The target is a bacterial four-helix bundle protein.

Target sequence: MPGNAVLYKSFQFAVRIVKLSQHLVKNKKEFVLSKQLLRSGTSIGANVNEAQSAQSHADFIAKMAIASKEARETHYWLLLLCETDYLNSNDSHVLSLLEQSEELIKLIVAIVKSAQQNQTK

Starting minibinder sequence: SEKEKDKEELLKYAEELYERMKKRGSRLPKEFSLEEHKKILENAFDSEDEEGRKAKVELFKNFLK

Predicted complex (target, then binder):
């Protein structure tokens, strides 16, 4: 676990996103944004996991770049759900998810930048 | 086409929503541009069937009223 921080963090985040999506559908009857949130939120960890068995340095960068895109998109859906009042931005669980998505973005971007520097030099 | 008209309508609402999110003091990264905002919505829109596309347009339209 310690050597795979992004893998662990992205999986934990995906579990929380699944639960939030279920809450939105069941308790808020929200079916449009919740679908988008679920897809993008679970795709982060899926791409990070695929990167663990990448067949080349370029493949690793590509998978992690996709994970970065999905993390940014997921953060956007969370913000939009707050803006449309389906989520309360003052709720500690919502704030925690926002913080987790922000952390994942920073972590994945740093990994991609480091890998790109090693590839081109 | 009706898809392209709906997309243009959605993206017009996207600008207003982006400004509201900035004004509300949401957790938008400083580097998160209007272009990125529109790109996320455009990609999500393009990946949907007609029902999903119209639902998105209606959701944003009603929120901005």
């Amino acid at each position: 676990m310690p050597g795979n921080a992004v893998l662990y963090k992205s999986f934990q985040f995906a579990v929380r996103i699944v639960k939030l999506s279920q809450h939105l559908v069941k308790n808020k009857k929200e079916f449009v944004l919740s679908k988008q949130l679920l897809r993008s939120g679970t795709s982060i960890g899926a791409n990070v996991n695929e990167a663990q068995s990448a067949q080349s340095h370029a493949d690793f960068i590509a998978k992690m770049a996709i994970a970065s895109k999905e993390a940014r998109e997921t953060h956007y859906w969370l913000l939009l759900l707050c803006e449309t009042d389906y989520l309360n931005s003052n709720d500690s669980h919502v704030l925690s998810l926002l913080e987790q998505s922000e952390e994942l973005i920073k972590l994945i971007v740093a990994i991609v930048k480091s890998a790109q520097q090693n590839q081109t030099k | 086409s009706e898809k392209e008209k709906d997309k243009e309508e959605l993206l017009k609402y996207a600008e207003e929503l982006y400004e509201r999110m900035k004004k509300r003091g949401s957790r938008l990264p400083k580097e998160f541009s209007l272009e990125e905002h529109k790109k996320i919505l455009e990609n999500a829109f393009d990946s949907e069937d007609e029902e999903g596309r119209k639902a998105k347009v209606e959701l944003f339209k009603n929120f901005l009223k």

Every structure described here, and every gain or loss of affinity, is a computational estimate rather than a measurement.

## Design 1

With R20L, R24M, R27E and F63Q in the starting binder, the first baseline, predicted affinity falls sharply. In the baseline, binder R24 forms salt bridges with target E83 and D85, binder R27 pairs with target E102, and binder F63 rests against target E83 and T84. The variant cannot be placed reliably, but removing arginines that face acidic residues is a plausible cause.

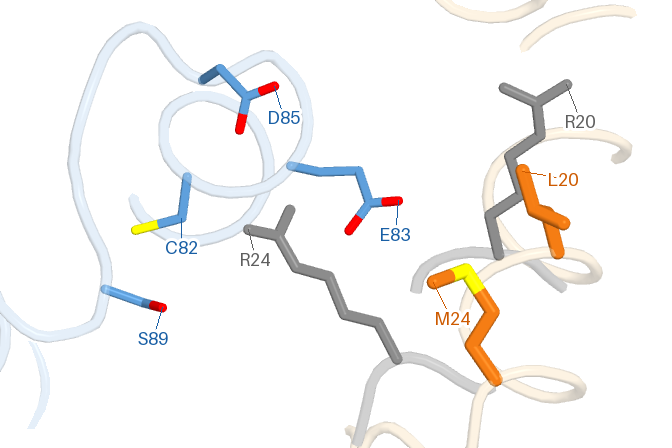
R24M and R20L, overlaid on the baseline pose, with old side chains in gray, new ones in orange and target C82, E83, D85 and S89 in blue. In every panel, a dashed line is a polar contact in that particular model; only those that persist from model to model count as bonds in the text.

## Design 2

D6E, L17Y, R20K and E48M together bring a steep fall in predicted affinity. Binder L17 originally touches target L80, where a larger, more polar tyrosine may fit poorly. Binder E48 makes a salt bridge to target K35 and a hydrogen bond to target Q36. No dependable binding mode emerges to show which change matters.

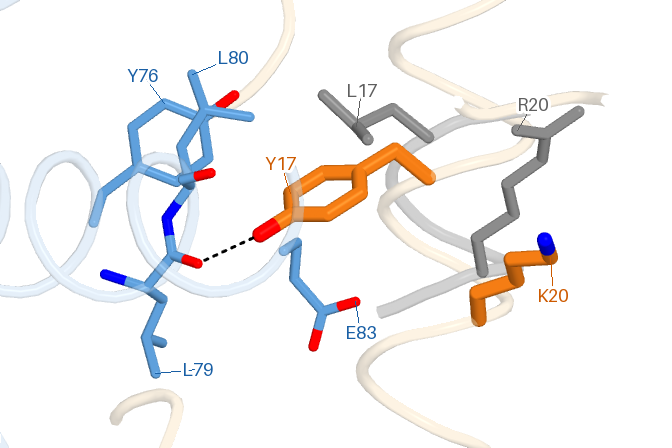
L17Y and R20K beside target Y76, L79, L80 and E83.

## Design 3

The mutations are S26E, I40E and A55R, and predicted affinity falls far below the baseline. Binder I40, on helix 3, lies against target E73, Y76 and W77, while the other two sites contribute little contact. The variant's placement is uncertain, but glutamate would probably be unfavorable between aromatic rings and another carboxylate.

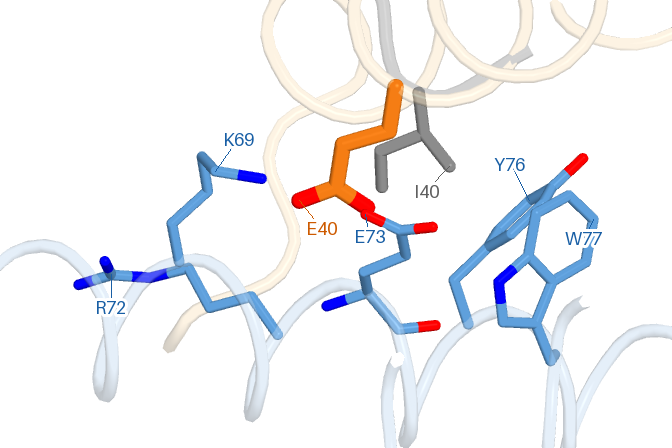
I40E, overlaid on the baseline pose, with target K69, R72, E73, Y76 and W77.

## Design 4

With K5E, E50K, K56M and N62D, predicted affinity rises sharply. Of these binder positions, only 56, on helix 4, touches the target consistently: lysine lies against target Q36, whereas methionine meets target V32. That nonpolar pairing may explain the gain, although the accompanying charge changes could contribute. All four mutations enter the baseline.

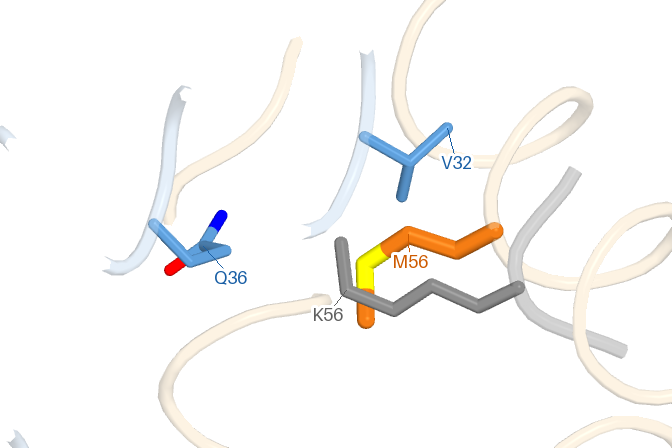
K56M with target V32 and Q36.

## Design 5

E36R and M56L make predicted affinity fall. Leucine at binder position 56 keeps the contact with target V32. Binder position 36, previously without a stable partner, now brings a positive charge near target R72, which suggests repulsion. Binder L28 also loses its contact with target L79. Design 4 remains the baseline.

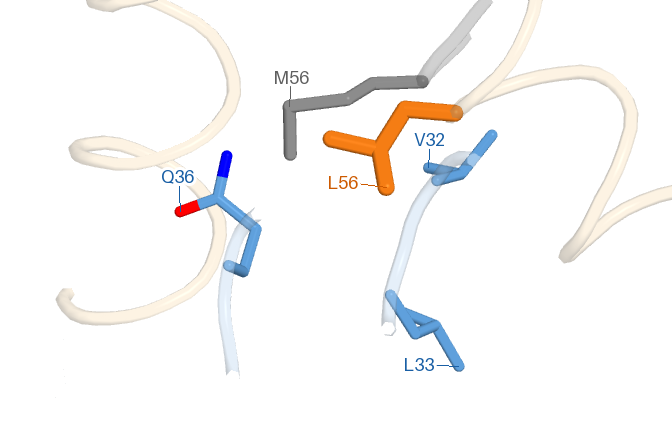
M56L near target V32, L33 and Q36.

## Design 6

Combining S26K, I40M and A44H produces a large fall in predicted affinity. On the binder's helix 3, A44 fits against target Q36 and W77, and I40 covers the adjacent aromatic surface. Histidine may be too large for a space occupied by a methyl group, though there is no trustworthy model of the complex to confirm this.

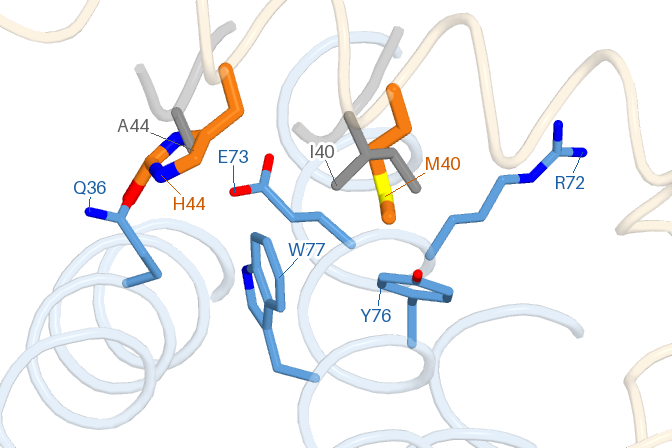
A44H and I40M with target Q36, R72, E73, Y76 and W77.

## Design 7

Under R24Y, A44L and L59T, predicted affinity falls steeply. The variant's position on the target is unresolved, so only the old contacts offer clues. Tyrosine cannot reproduce the salt bridge from binder R24 to target E83, leucine adds bulk beside target Q36 and W77, and threonine offers less nonpolar surface to target V32 and L33.

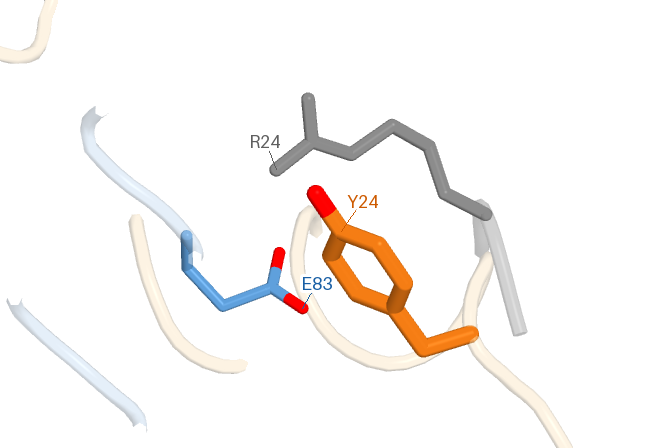
R24Y, overlaid on the baseline pose, beside target E83.

## Design 8

This design carries K39D, L41F and L59A, and its predicted affinity falls. Phenylalanine at binder position 41 reaches target Y76 as well as W77, while binder position 39 stays out of contact. Alanine at binder position 59 keeps target V32 but loses L33. Binder F60 and F63 pick up that leucine, apparently without making up the difference.

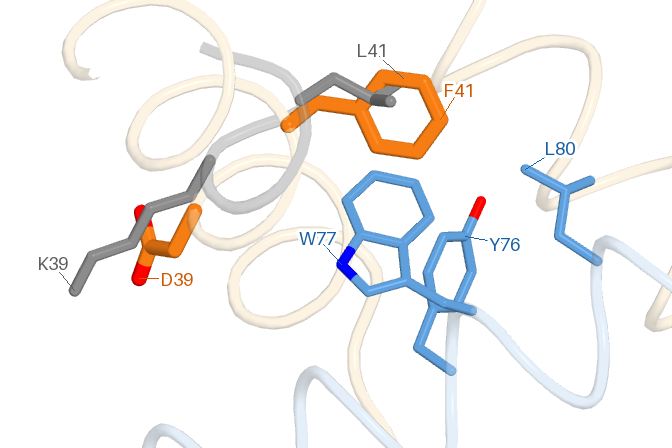
L41F and K39D with target Y76, W77 and L80.

## Design 9

L28Y, I40L and E48M make predicted affinity rise. Where binder L28, on helix 2, touched target L79, tyrosine also reaches target Y76 and E83 and hydrogen-bonds to Y76. Binder L40 keeps target E73 and Y76 but loses W77, and binder M48 trades polar bonds with target K35 and Q36 for packing against Q36. Broader coverage from position 28 may outweigh these losses, but no mutation is tested alone. All three are carried forward.

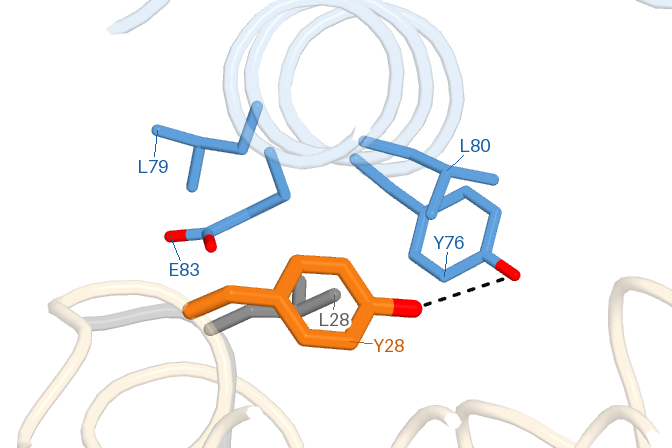
L28Y among target Y76, L79, L80 and E83.

## Design 10

When the reversions Y28L and L40I are joined by L59M, predicted affinity falls. Binder residue 28 retreats to target L79 alone, although binder I40 regains target W77. Binder M59 holds target V32 and L33 but misses Y86, which leucine reaches in the baseline. Binder S26 and E31 also lose hydrogen bonds to target E83 and H75, respectively, so the cost may be spread over several sites.

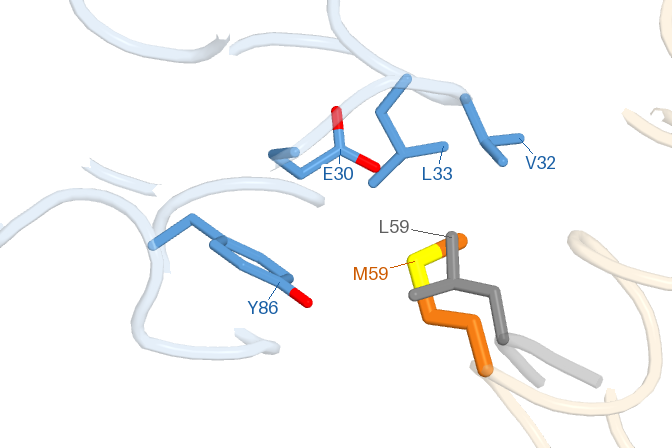
L59M with target E30, V32, L33 and Y86.

## Design 11

With S26N, A44L, M48L and F63Y, the fall in predicted affinity is large. Binder positions 26 and 44 keep their partners, but L48 leaves target Q36 and only grazes target V32. Binder Y63 gives up target Y86 for D85 and a hydrogen bond to the backbone of target E83, while binder R24 loses its own bond to that backbone. The new polar contact seems a poor exchange for the lost packing.

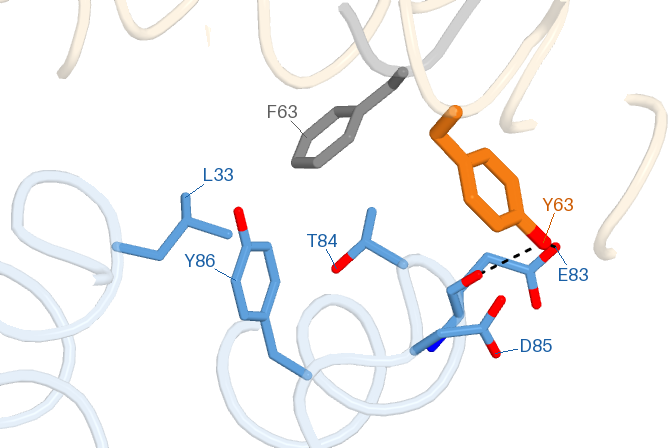
F63Y beside target L33, E83, T84, D85 and Y86.

## Design 12

S26D and L59E cause predicted affinity to fall sharply. In the binder's loop, S26 had hydrogen-bonded to target E83, and aspartate puts a like charge there instead. Binder E59 gains a hydrogen bond to target Y86 but loses target L33 and approaches target E30. Repulsion at both sites is a likely explanation, along with loss of the salt bridge from binder R24 to target E83.

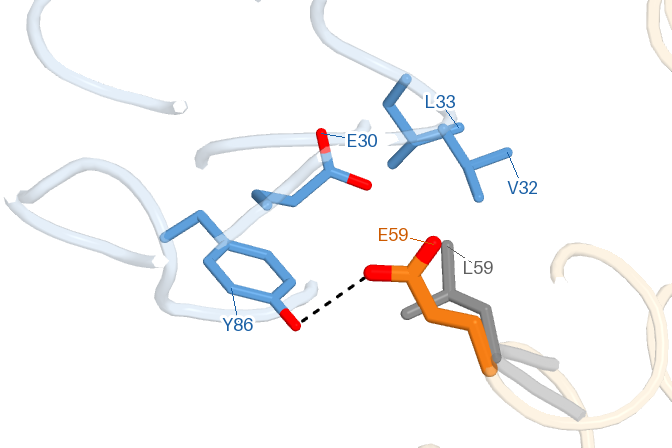
L59E near target E30, V32, L33 and Y86.

## Design 13

Pairing Y28L with P29S, predicted affinity rises above that of design 9. Binder L28 lacks tyrosine's hydrogen bond but now nestles among target Y76, L79, L80 and E83, and binder H37 regains packing against target Y76. Binder position 29 has no lasting contact before or after. Since the same leucine reached only target L79 in design 10, removing proline may let helix 2 settle differently. Both mutations join the baseline.

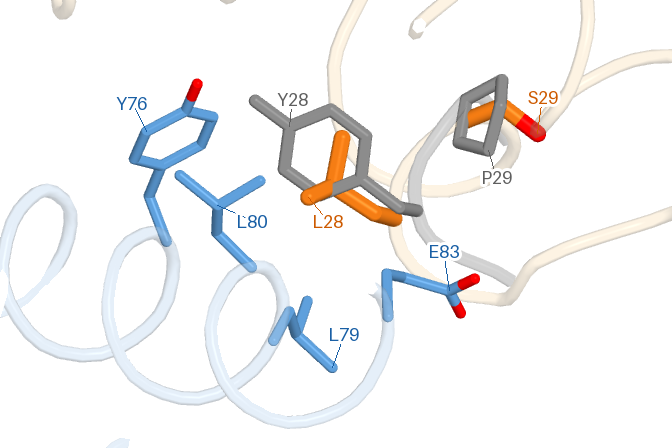
Y28L and P29S with target Y76, L79, L80 and E83.

## Design 14

L28I, E31I, E36P and A55G lead to a steep fall in predicted affinity. Binder I28 keeps leucine's partners, so the clearer losses are polar. Binder position 31 gives up hydrogen bonds with target R72 and H75, and binder position 36 loses the salt bridge it now makes with target R72. Proline and glycine may also destabilize the binder's helices 3 and 4.

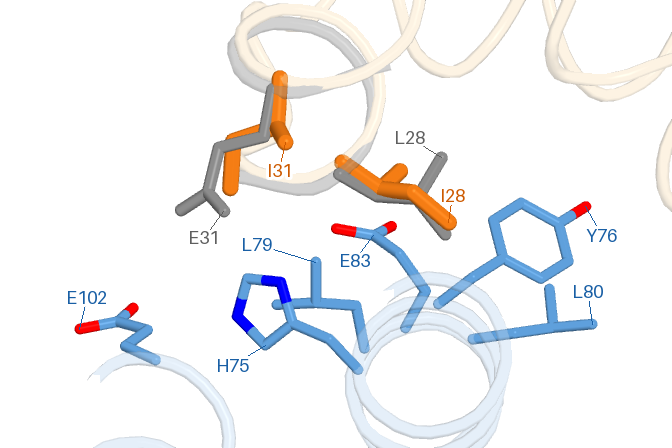
L28I and E31I with target H75, Y76, L79, L80, E83 and E102.

## Design 15

The mutations are E31D, F32L, L41A and S47D, and predicted affinity falls a long way. The ring of binder F32 spans target R72, H75, Y76 and L79, whereas leucine reaches only Y76. Binder L41 had covered target Y76 and W77, but alanine merely brushes Y76. Binder D31 still hydrogen-bonds to target H75, making the thinner hydrophobic packing the likelier cause.

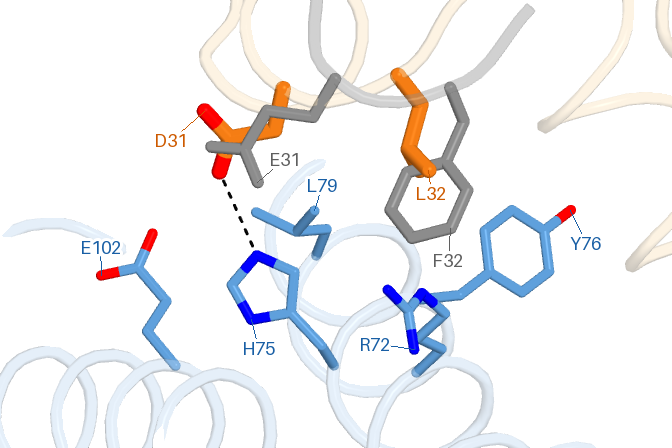
E31D and F32L near target R72, H75, Y76, L79 and E102.

## Design 16

With R27S, L28E and L59W, predicted affinity falls sharply. Serine loses the salt bridge from binder R27 to target E102, and binder E28 brings a carboxylate onto a largely nonpolar patch beside target E83. Binder W59 retains leucine's partners, adding packing against target T84 and a hydrogen bond to target E30, but these additions apparently cannot compensate.

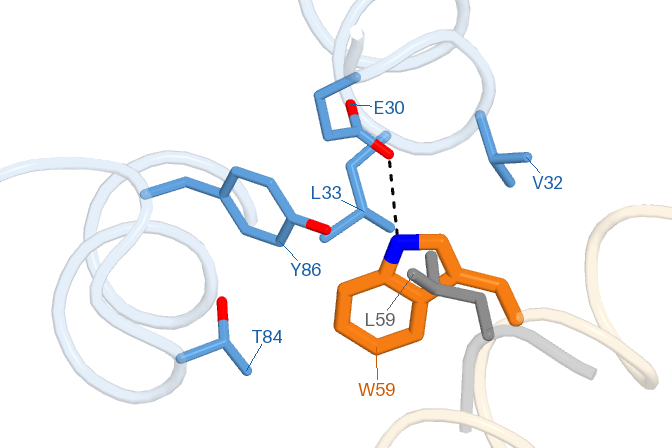
L59W among target E30, V32, L33, T84 and Y86.

## Design 17

L28N and F32D produce a large fall in predicted affinity. Binder L28 and F32 had jointly covered the surface around target Y76 and L79, and neither polar replacement holds a contact. The binder shifts, bringing its L17 and M21 against target L80 and L79, respectively. This suggests that the hydrophobic pair helps set the binding orientation.

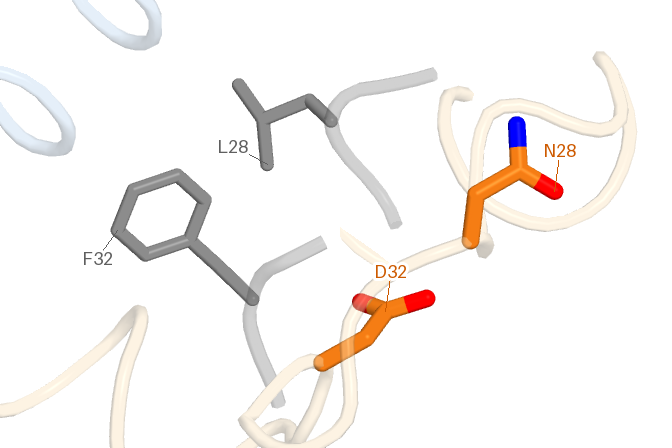
L28N and F32D, with the baseline binder overlaid on the new pose and no target residue near enough to draw.

## Design 18

When L28Y accompanies H37F, predicted affinity falls. Binder Y28 touches the same residues as leucine, without the hydrogen bond it made in design 9. Binder H37 had both packed against and hydrogen-bonded to target Y76, whereas phenylalanine meets target L80 instead. Binder L41 also loses target Y76, so a looser hold on that ring may be responsible.

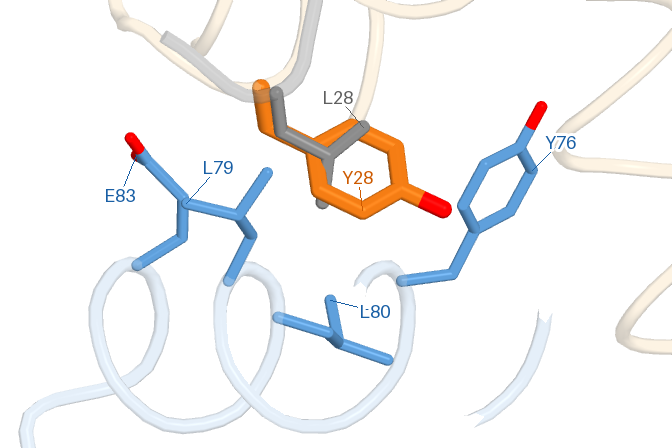
L28Y beside target Y76, L79, L80 and E83.

## What the target favors

Design 13 is the best overall, with predicted affinity far above the start and a confidently modelled interface. It carries K5E, P29S, I40L, E48M, E50K, K56M and N62D.

Final sequence: SEKEEDKEELLKYAEELYERMKKRGSRLSKEFSLEEHKKLLENAFDSMDKEGRKAMVELFKDFLK

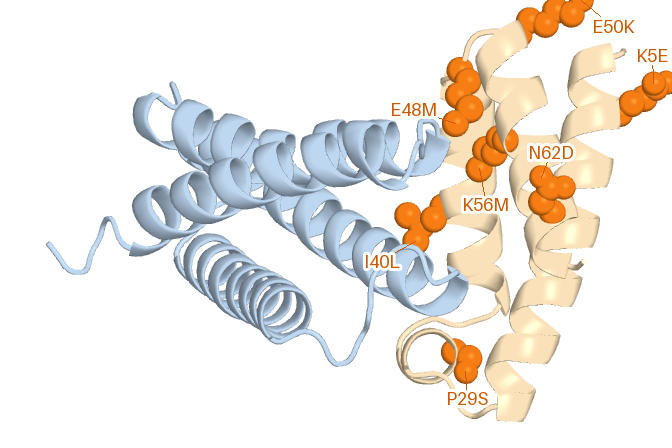
The final complex, with the target in pale blue, the binder in pale orange and side chains that differ from the start as orange spheres.

The predictions favor hydrophobic coverage of two neighboring target surfaces. Binder L28, F32, L40 and L41 cover the region around target Y76, W77 and L79, with H37 supplying a hydrogen bond and a small alanine at position 44. Binder M56, L59, F60 and F63 cover target V32, L33 and Y86, while binder M48 rests against target Q36. Around these surfaces, complementary polar groups are favored: binder arginines 24 and 27 for target E83 and E102, and binder glutamates 31 and 36 for target H75 and R72.

Because the mutations come in groups, preferences at single positions remain inferences. The predictions disfavor designs with acidic residues at binder positions 26, 27, 28, 40 or 59, smaller side chains at 32, 41 or 59, added bulk at 44, or arginine or proline at 36. They favor preserving broad nonpolar packing and matched charges over gaining an extra hydrogen bond at their expense.